Mutating a nanobody against 6-carboxy-5,6,7,8-tetrahydropterin synthase

The target was a bacterial 6-carboxy-5,6,7,8-tetrahydropterin synthase, with this sequence: MIYVTRREVFSASHRLYNERWSDEKNEEVFGKCNNLYGHGHNYVLEITVAGNIDPETGYVIDTKLLKWIIRKNIIEKVDHKHLNLDVDFMKGIIPTAENIAVAFWNQIINKIPSGKLYSIKLYETENNYFEYKG

The binder was a nanobody (VHH), which began as: EVQLVESGGGLVQAGGSLRLFCAASGFTISTYAIAWLRQAPGKRREWVALIAIDGSTYYADSVKDRFTISRDNAKNTVSLQMNSLKPEDTAIYFCARSTESLGMLWGQGTQVTVSS

Co-folded model of the target and the binder:
Amino acid sequence: MIYVTRREVFSASHRLYNERWSDEKNEEVFGKCNNLYGHGHNYVLEITVAGNIDPETGYVIDTKLLKWIIRKNIIEKVDHKHLNLDVDFMKGIIPTAENIAVAFWNQIINKIPSGKLYSIKLYETENNYFEYKG
Amino acid sequence: EVQLVESGGGLVQAGGSLRLFCAASGFTISTYAIAWLRQAPGKRREWVALIAIDGSTYYADSVKDRFTISRDNAKNTVSLQMNSLKPEDTAIYFCARSTESLGMLWGQGTQVTVSS
């Protein structure tokens, strides 16, 4: 079993807000992450495909294809965007790192043509990441 | 038996067009992502185009805006329309899908030759 990882970077802003809660409860739960105008992160995204080496090509997955799947379905939709306001697949979702990782998985799970989607790692800071494995 | 069979290759002048077909038997083609790849003489097999399960399409930079991948669910086929062909498009063209063992199922390939 071989694991192939593609790493991408993007910048996005977001606000943590539950529309069913009062302003006071949102402030209590989310604190400064509830700032009305949002705040931003420089995210790192690592997407891993697991599979067997194909004897005809020597690849698990063509890495140029993996790049374009990730860029068209995730990066081009979120880079320099407000995750609450500008990203259709985030509508109705509180954009915590955990929820963002799940949403990114759902954007590409049915587009991987060889191997299988193994994991998504999302870094909001260089010291912490959130990993989703389906 | 599960198979992919490519057809539609041939000799064409530069600037011309060809349409390749990938016929599936033993499975429903729309339940898999289907890729076209090509192998030029002395070169490695390279990805050309993909149609995903949901019908979204992806192209290598070298063929973008010249090639169009499409799927006909009624005929259980995927096709590749190749326009504005160049001598560097000369290759054996293969269609492929994944297997349950996380490998690839390939057809036998169809030769495309573009003369100047």
């Amino acid at each position: 079993m071989i694991y192939v990882t593609r790493r991408e970077v993007f910048s996005a802003s977001h606000r943590l807000y539950n529309e069913r809660w009062s302003d006071e409860k949102n402030e209590e739960v989310f604190g400064k992450c509830n700032n009305l105008y949002g705040h931003g992160h420089n995210y790192v995204l690592e997407i891993t495909v697991a599979g067997n080496i194909d004897p005809e090509t020597g690849y698990v997955i063509d890495t140029k294809l993996l790049k374009w799947i990730i860029r068209k379905n995730i990066i081009e939709k979120v880079d320099h965007k407000h995750l609450n306001l500008d990203v259709d697949f985030m509508k109705g979702i509180i954009p915590t790192a955990e929820n963002i990782a799940v949403a990114f998985w759902n954007q590409i799970i049915n587009k991987i043509p060889s191997g299988k989607l193994y994991s998504i790692k999302l870094y909001e800071t260089e010291n912490n990441y959130f990993e989703y494995k389906g | 038996e599960v198979q992919l069979v490519e057809s539609g290759g041939g000799l064409v002048q530069a600037g011309g067009s060809l349409r390749l077909f990938c016929a599936a038997s033993g499975f429903t083609i729309s339940t898999y992502a289907i890729a076209w790849l090509r192998q030029a003489p002395g070169k490695r097999r390279e990805w050309v185009a993909l149609i995903a399960i949901d019908g979204s399409t992806y192209y290598a930079d070298s063929v973008k805006d010249r090639f169009t991948i499409s799927r006909d669910n009624a005929k259980n086929t995927v096709s590749l329309q190749m326009n504005s062909l160049k001598p560097e498009d000369t290759a054996i063209y293969f269609c492929a899908r994944s297997t349950e063992s996380l490998g690839m199922l390939w057809g036998q390939g169809t030769q495309v030759t573009v003369s100047s």

Residues are numbered sequentially along each chain, not by an antibody scheme. The site on the target included a helical face bearing Leu65, Trp68, Ile69 and Lys72, a loop from Asn110 to Gly115, and a stretch from Ala50 to Asp62 containing several acidic residues. The nanobody met it with its three CDR loops and part of its framework. All structures and effects on binding described here were computed, not measured. Each trial was compared with the parent sequence, the best design up to that point.

The first trial was Leu102Ile, in CDR3, where leucine packed against target Met1, Gly51, Gly115 and Lys116. The mutant ranked worse and could not be placed reliably on the target. Isoleucine is similarly hydrophobic but branches closer to the backbone, which may have fitted this patch poorly.

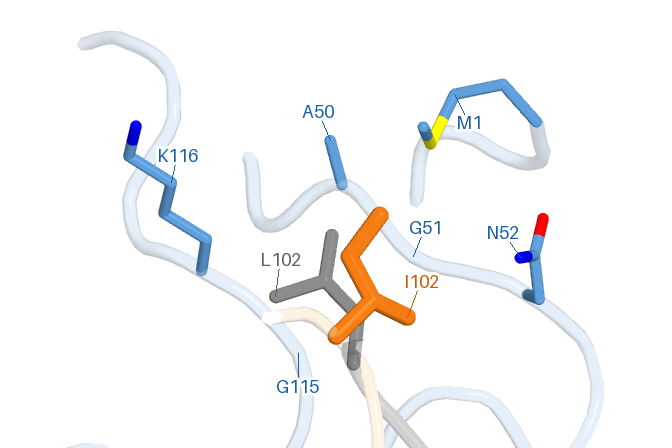
Leu102Ile is shown near target Met1, Gly51, Gly115 and Lys116, with the old side chain gray, the new one orange and the target's residues blue. Dashes in these pictures mark polar contacts in a single prediction; only those that persist from model to model count as bonds in the text.

Trial 2 combined Ile53Tyr with Leu102Asp. Ile53, in CDR2, only grazed target Asn110, while Leu102 lay on the patch around Met1. The pair ranked worse, with no dependable binding geometry. A short, charged aspartate would be a poor substitute for leucine's nonpolar packing, although the bulky tyrosine could also have been responsible.

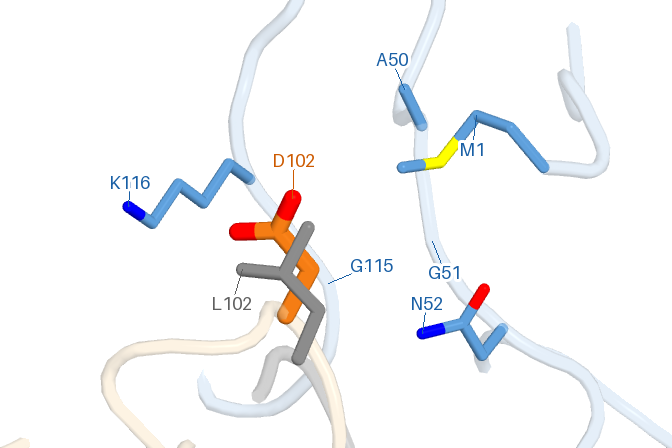
Leu102Asp is shown beside target Met1, Gly51, Gly115 and Lys116.

In trial 3, Ser98Pro replaced a CDR3 residue whose backbone hydrogen-bonded to that of target Pro113. The ranking hardly moved. Proline packed on Pro113 in place of that bond, and binder Arg45, Trp47 and Ser56 gained hydrogen bonds, while binder Tyr58 lost its packing on target Lys111. The gains and losses may have offset each other.

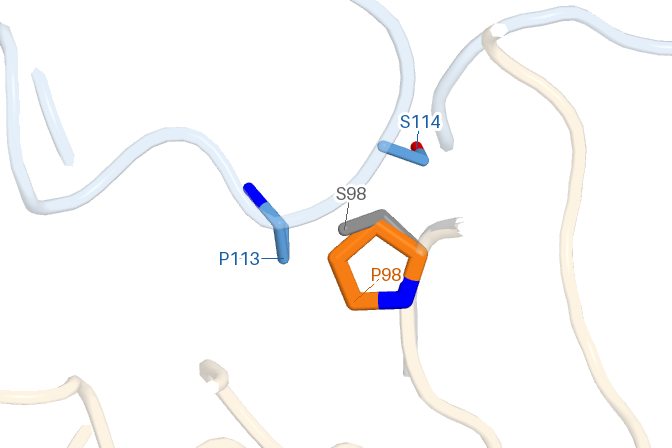
Ser98Pro is shown with target Pro113 and Ser114.

Trial 4 made the mutation Ser56Thr in CDR2, where serine had only a marginal contact with target Lys111. It ranked worse, and the predicted complex was uncertain. So light a contact does not explain why an added methyl group mattered.

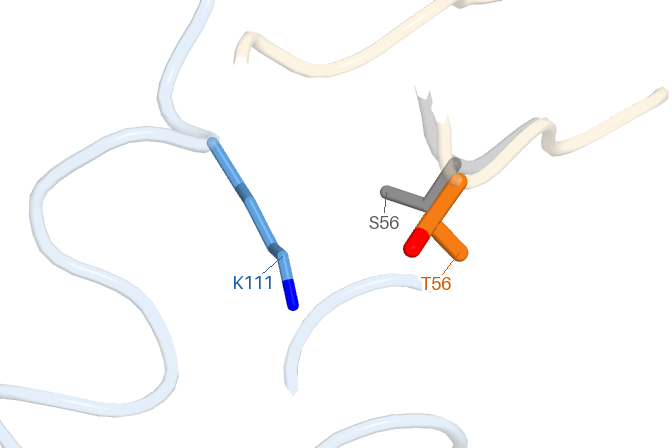
Ser56Thr is shown near target Lys111.

Ile34Thr, in trial 5, altered a CDR1 residue with no consistent target contact. This design ranked below the parent sequence and gave no trustworthy pose. The position usually points into a nanobody's core, so a smaller, polar side chain may have weakened the support beneath the loops.

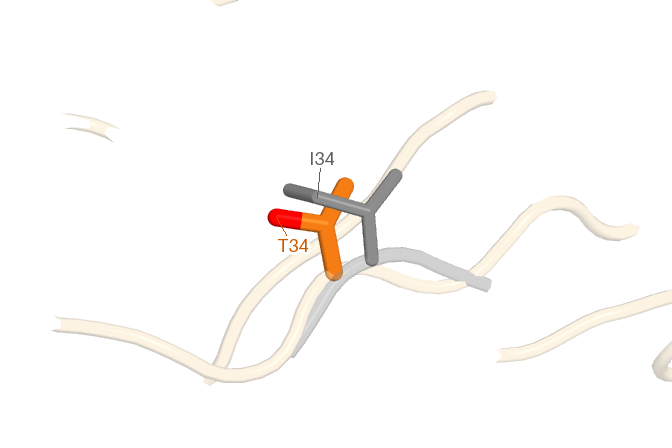
Ile34Thr is shown with no target residue close enough to draw.

Trial 6 introduced Ser56Tyr and Leu102Tyr, replacing the serine that brushed target Lys111 and the leucine beside target Met1. The result was about level with the parent sequence. Tyr56 made no lasting contact, while Tyr102 packed on target Met1, Ala50, Gly51 and Lys116 and formed a backbone hydrogen bond with Asn52. Binder Ala33, Ala35 and Arg44 gained packing, and binder Thr57 lost its hydrogen bond to target Lys72. Position 102 apparently had room for a ring, and bulk alone could not explain the earlier result with Thr56.

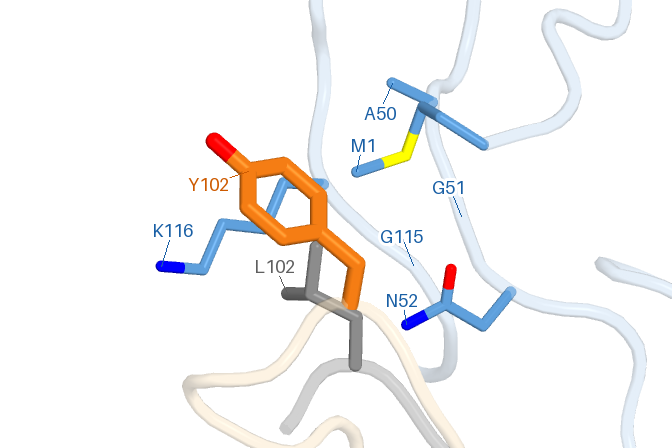
Leu102Tyr is shown among target Met1, Ala50, Gly51, Asn52 and Lys116.

In trial 7, Tyr59Thr changed a binder CDR2 residue that had no steady hold on the target. It ranked much the same. Threonine lightly touched target Trp68, and binder Tyr58 gained packing on Asn73, but binder Leu50 lost contact with Leu65 and binder Thr57 lost its bond to Lys72. The original ring seemed to contribute little.

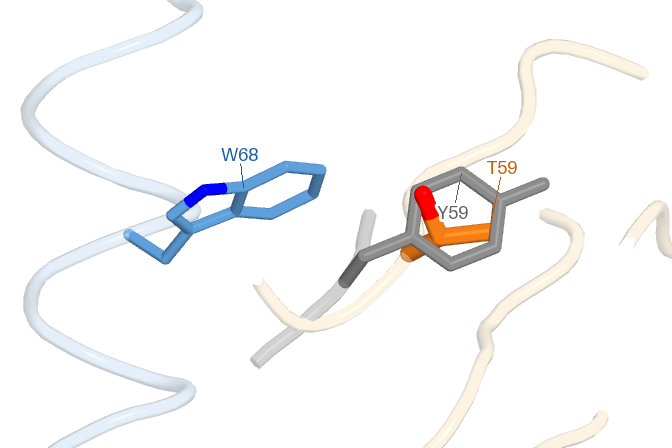
Tyr59Thr is shown near target Trp68.

Trial 8 was Ser101Gln, at a CDR3 position that formed a backbone hydrogen bond with target Asn52. The ranking was essentially unchanged. Glutamine kept the bond, as might be expected of an interaction made through the main chain.

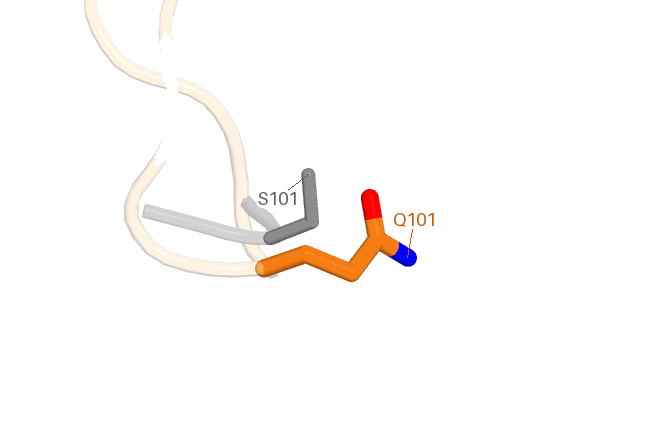
Ser101Gln is shown with no target residue within drawing range.

Trial 9 paired two CDR2 mutations, Leu50Phe and Tyr58Arg. Leu50 packed on target Leu65, Ile69 and Pro113, while Tyr58 packed on Ile69, Lys72 and Lys111 and hydrogen-bonded to Asn73. The double mutant ranked worse, and no convincing complex emerged. Phenylalanine may have crowded the hydrophobic contact, or arginine may have been repelled by the lysines; the trial could not separate these possibilities.

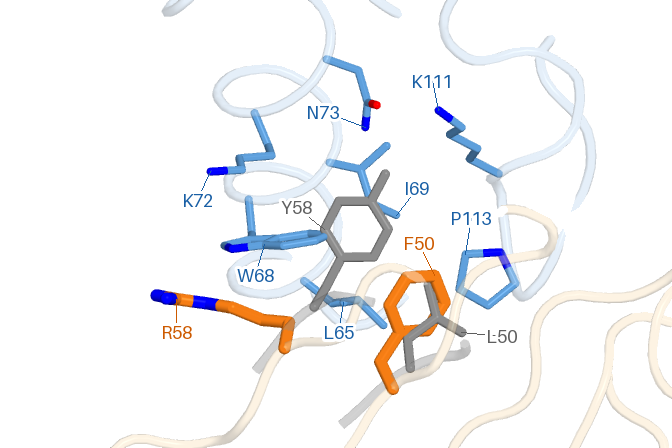
Leu50Phe and Tyr58Arg are shown against target Leu65, Trp68, Ile69, Lys72, Lys111 and Pro113.

Ser98Arg, in trial 10, returned to the serine that bonded through its backbone to target Pro113. The design ranked neither better nor worse. Arginine instead packed on target Ser114 and hydrogen-bonded to the backbone of Gly115. As with proline, one way of holding this loop seemed to substitute for another.

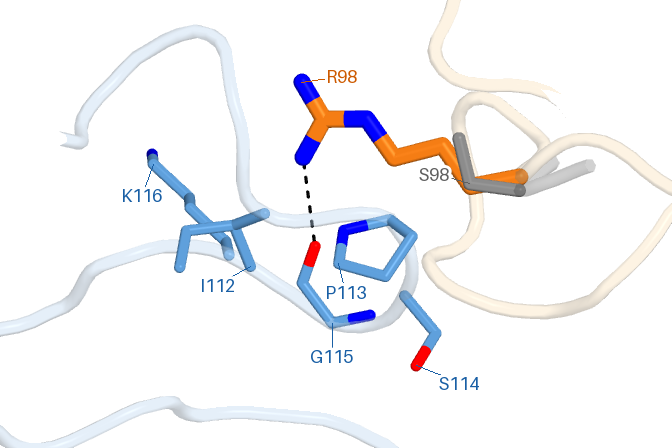
Ser98Arg is shown along the target loop from Ile112 to Lys116.

Trial 11 tested Met104Glu in CDR3, where methionine packed against target Asp54 and Ser114. It ranked worse, leaving the nanobody's placement in doubt. Glutamate would have put a negative charge beside the target's aspartate and removed nonpolar surface, both plausible costs.

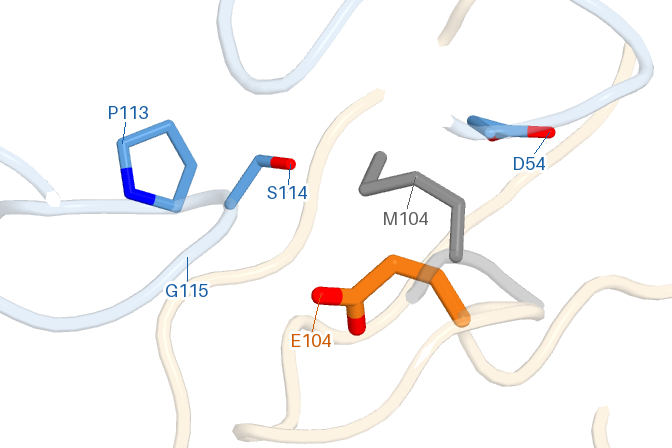
Met104Glu is shown near target Asp54, Pro113 and Ser114.

In trial 12, Ile53Val shortened the side chain that skimmed target Asn110. This made no real difference to the ranking. Valine kept the same faint contact, suggesting that isoleucine's extra carbon did little at the interface.

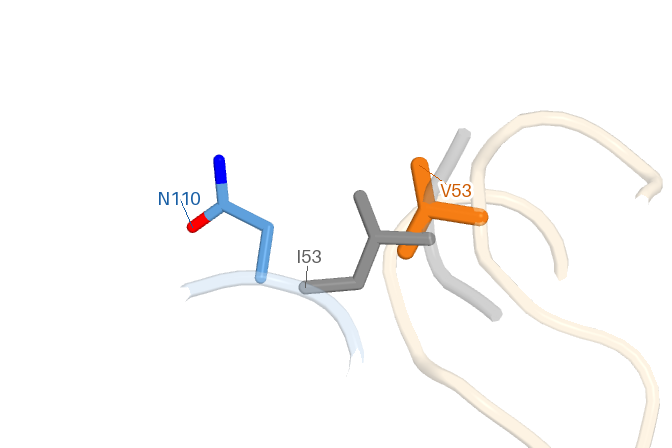
Ile53Val is shown beside target Asn110.

Trial 13 combined Ser98Asp, at the backbone bond to target Pro113, with Leu102Tyr, on the patch around target Met1. Together they ranked worse, and the model offered no reliable pose. Tyr102 had been tolerated in trial 6, which cast suspicion on the aspartate, perhaps because its charge would be partly buried. That remained an inference, since Asp98 was not tested alone.

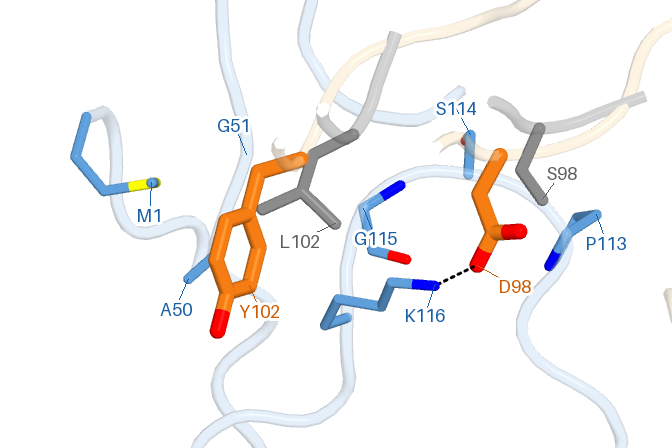
Leu102Tyr and Ser98Asp are shown with target Met1, Gly51, Pro113, Ser114 and Lys116.

Trial 14, Leu102Trp, again replaced the leucine lying on target Met1, Gly51, Gly115 and Lys116. It ranked on a par with the parent sequence. Tryptophan packed on Met1, Ala50 and Lys116, and binder Arg45 and Trp47 gained backbone hydrogen bonds. The patch thus seemed open enough for large rings, without rewarding their size.

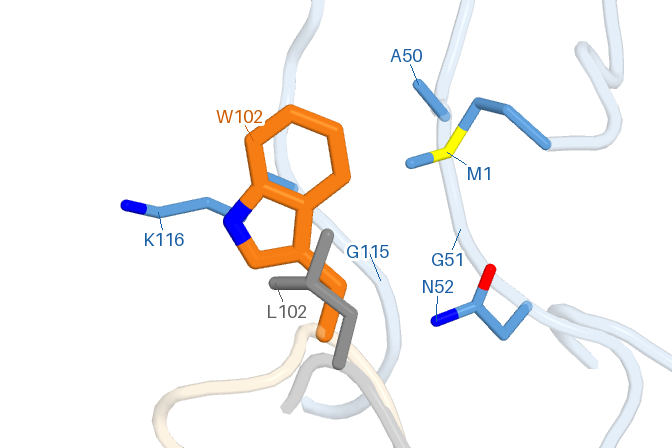
Leu102Trp is shown near target Met1, Ala50 and Lys116.

In trial 15, Met104Ile replaced the methionine resting on target Asp54 and Ser114. The mutant ranked better and became the parent sequence, the first change to be kept. Isoleucine retained that packing. Binder Ser98 now packed on Ser114 as well, and framework residues Arg45 and Trp47 formed backbone hydrogen bonds with target Tyr59 and Asp62. Those bonds had also appeared in trials without improvement, so they were unlikely to be the whole explanation. A compact, less flexible side chain may have steadied CDR3 while avoiding the charge that glutamate brought.

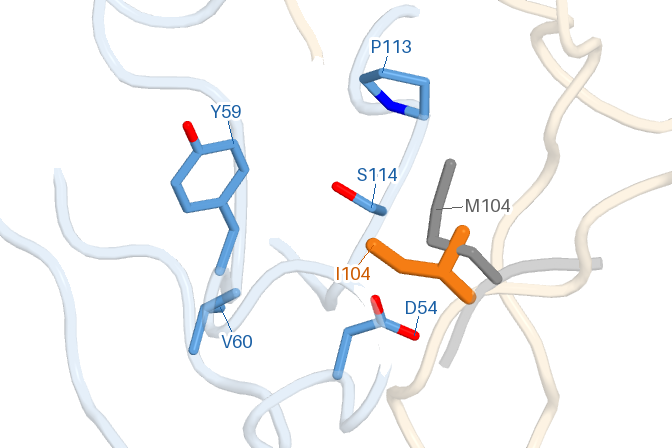
Met104Ile is shown with target Asp54, Tyr59, Val60, Pro113 and Ser114.

Trial 16 added Tyr58Ile. In the new parent sequence, the tyrosine packed on target Lys72, Asn73 and Lys111 and hydrogen-bonded to Asn73. The design ranked far better, and the mutation was carried forward. Isoleucine gave up the hydrogen bond and packed on target Trp68, Ile69 and Lys72, while binder Trp47 gained contact with target Lys64. The smaller aliphatic side chain probably fitted the helix's nonpolar face more closely, which appeared to be worth more than the lost polar bond.

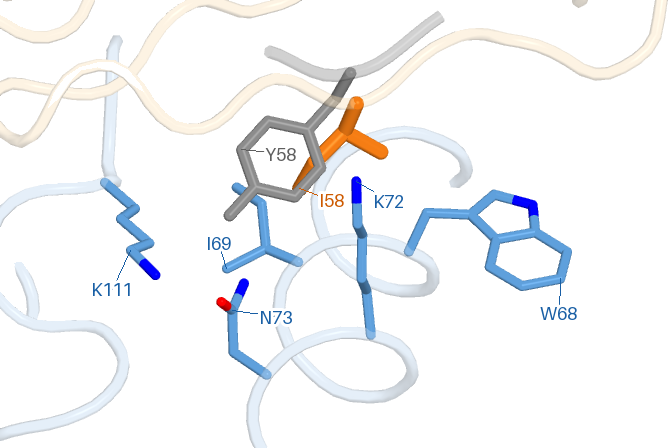
Tyr58Ile is shown against target Trp68, Ile69, Lys72, Asn73 and Lys111.

Trial 17 combined Ala52Gly in CDR2 with Ser101Asp in CDR3. The alanine packed on target Lys111, and the serine made a backbone hydrogen bond with target Asn52. The pair ranked better, and both mutations were kept. Gly52 only brushed Asn110 and Lys111, while Asp101 preserved the bond to Asn52. Glycine may have let CDR2 settle closer, since binder Ile53 formed a backbone hydrogen bond with target Asn110 in the resulting complex. Neither mutation was tested alone, however, so the gain could not be assigned.

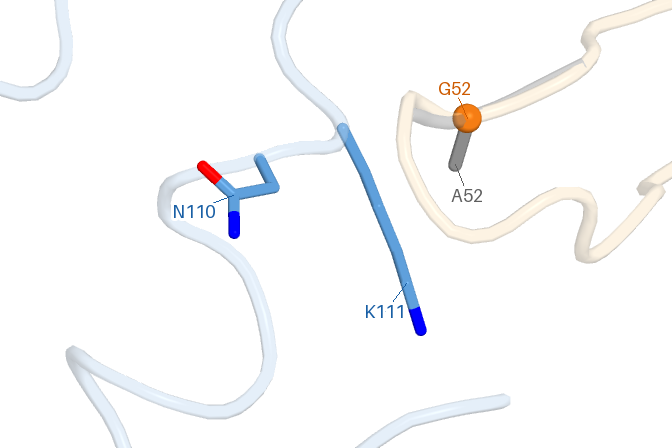
Ala52Gly is shown beside target Asn110 and Lys111.

The best design overall carried Ala52Gly, Tyr58Ile, Ser101Asp and Met104Ile. It ranked far better than the starting nanobody, and its interface was predicted with confidence. Its sequence was: EVQLVESGGGLVQAGGSLRLFCAASGFTISTYAIAWLRQAPGKRREWVALIGIDGSTIYADSVKDRFTISRDNAKNTVSLQMNSLKPEDTAIYFCARSTEDLGILWGQGTQVTVSS

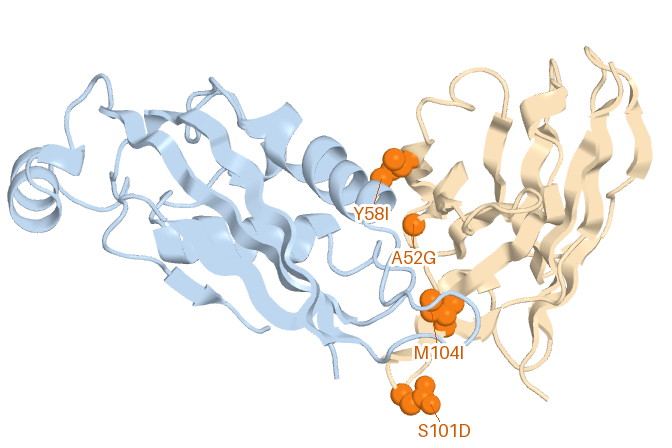
The whole final complex is shown with the target pale blue, the binder pale orange and the side chains that differ from the start as orange spheres.

For this target, the predictions favored hydrophobic side chains on the helical face, with binder Trp47, Leu50 and Ile58 covering target Leu65, Trp68 and Ile69. Isoleucine at position 58 gave the largest step. In CDR3 they favored isoleucine at 104, against target Asp54 and Ser114, and accepted leucine or an aromatic ring at 102, beside target Met1. Binder Ala33 and Ala35 lay on target Pro113, binder Asp54 formed a salt bridge with target Lys111, and framework Arg45 and Trp106 held the target's acidic loop, though none of these was varied. Positions 98 and 101 made backbone bonds and tolerated several side chains, and the best design paired Asp101 with Gly52.

The predictions argued against glutamate at binder position 104, isoleucine at 102, and threonine at 34 or 56. Aspartate at 98 or 102, tyrosine at 53, phenylalanine at 50 and arginine at 58 were also suspect, although each was tried only alongside another mutation. Overall, the models favored well-fitted nonpolar side chains over added bulk or charge at the packed positions.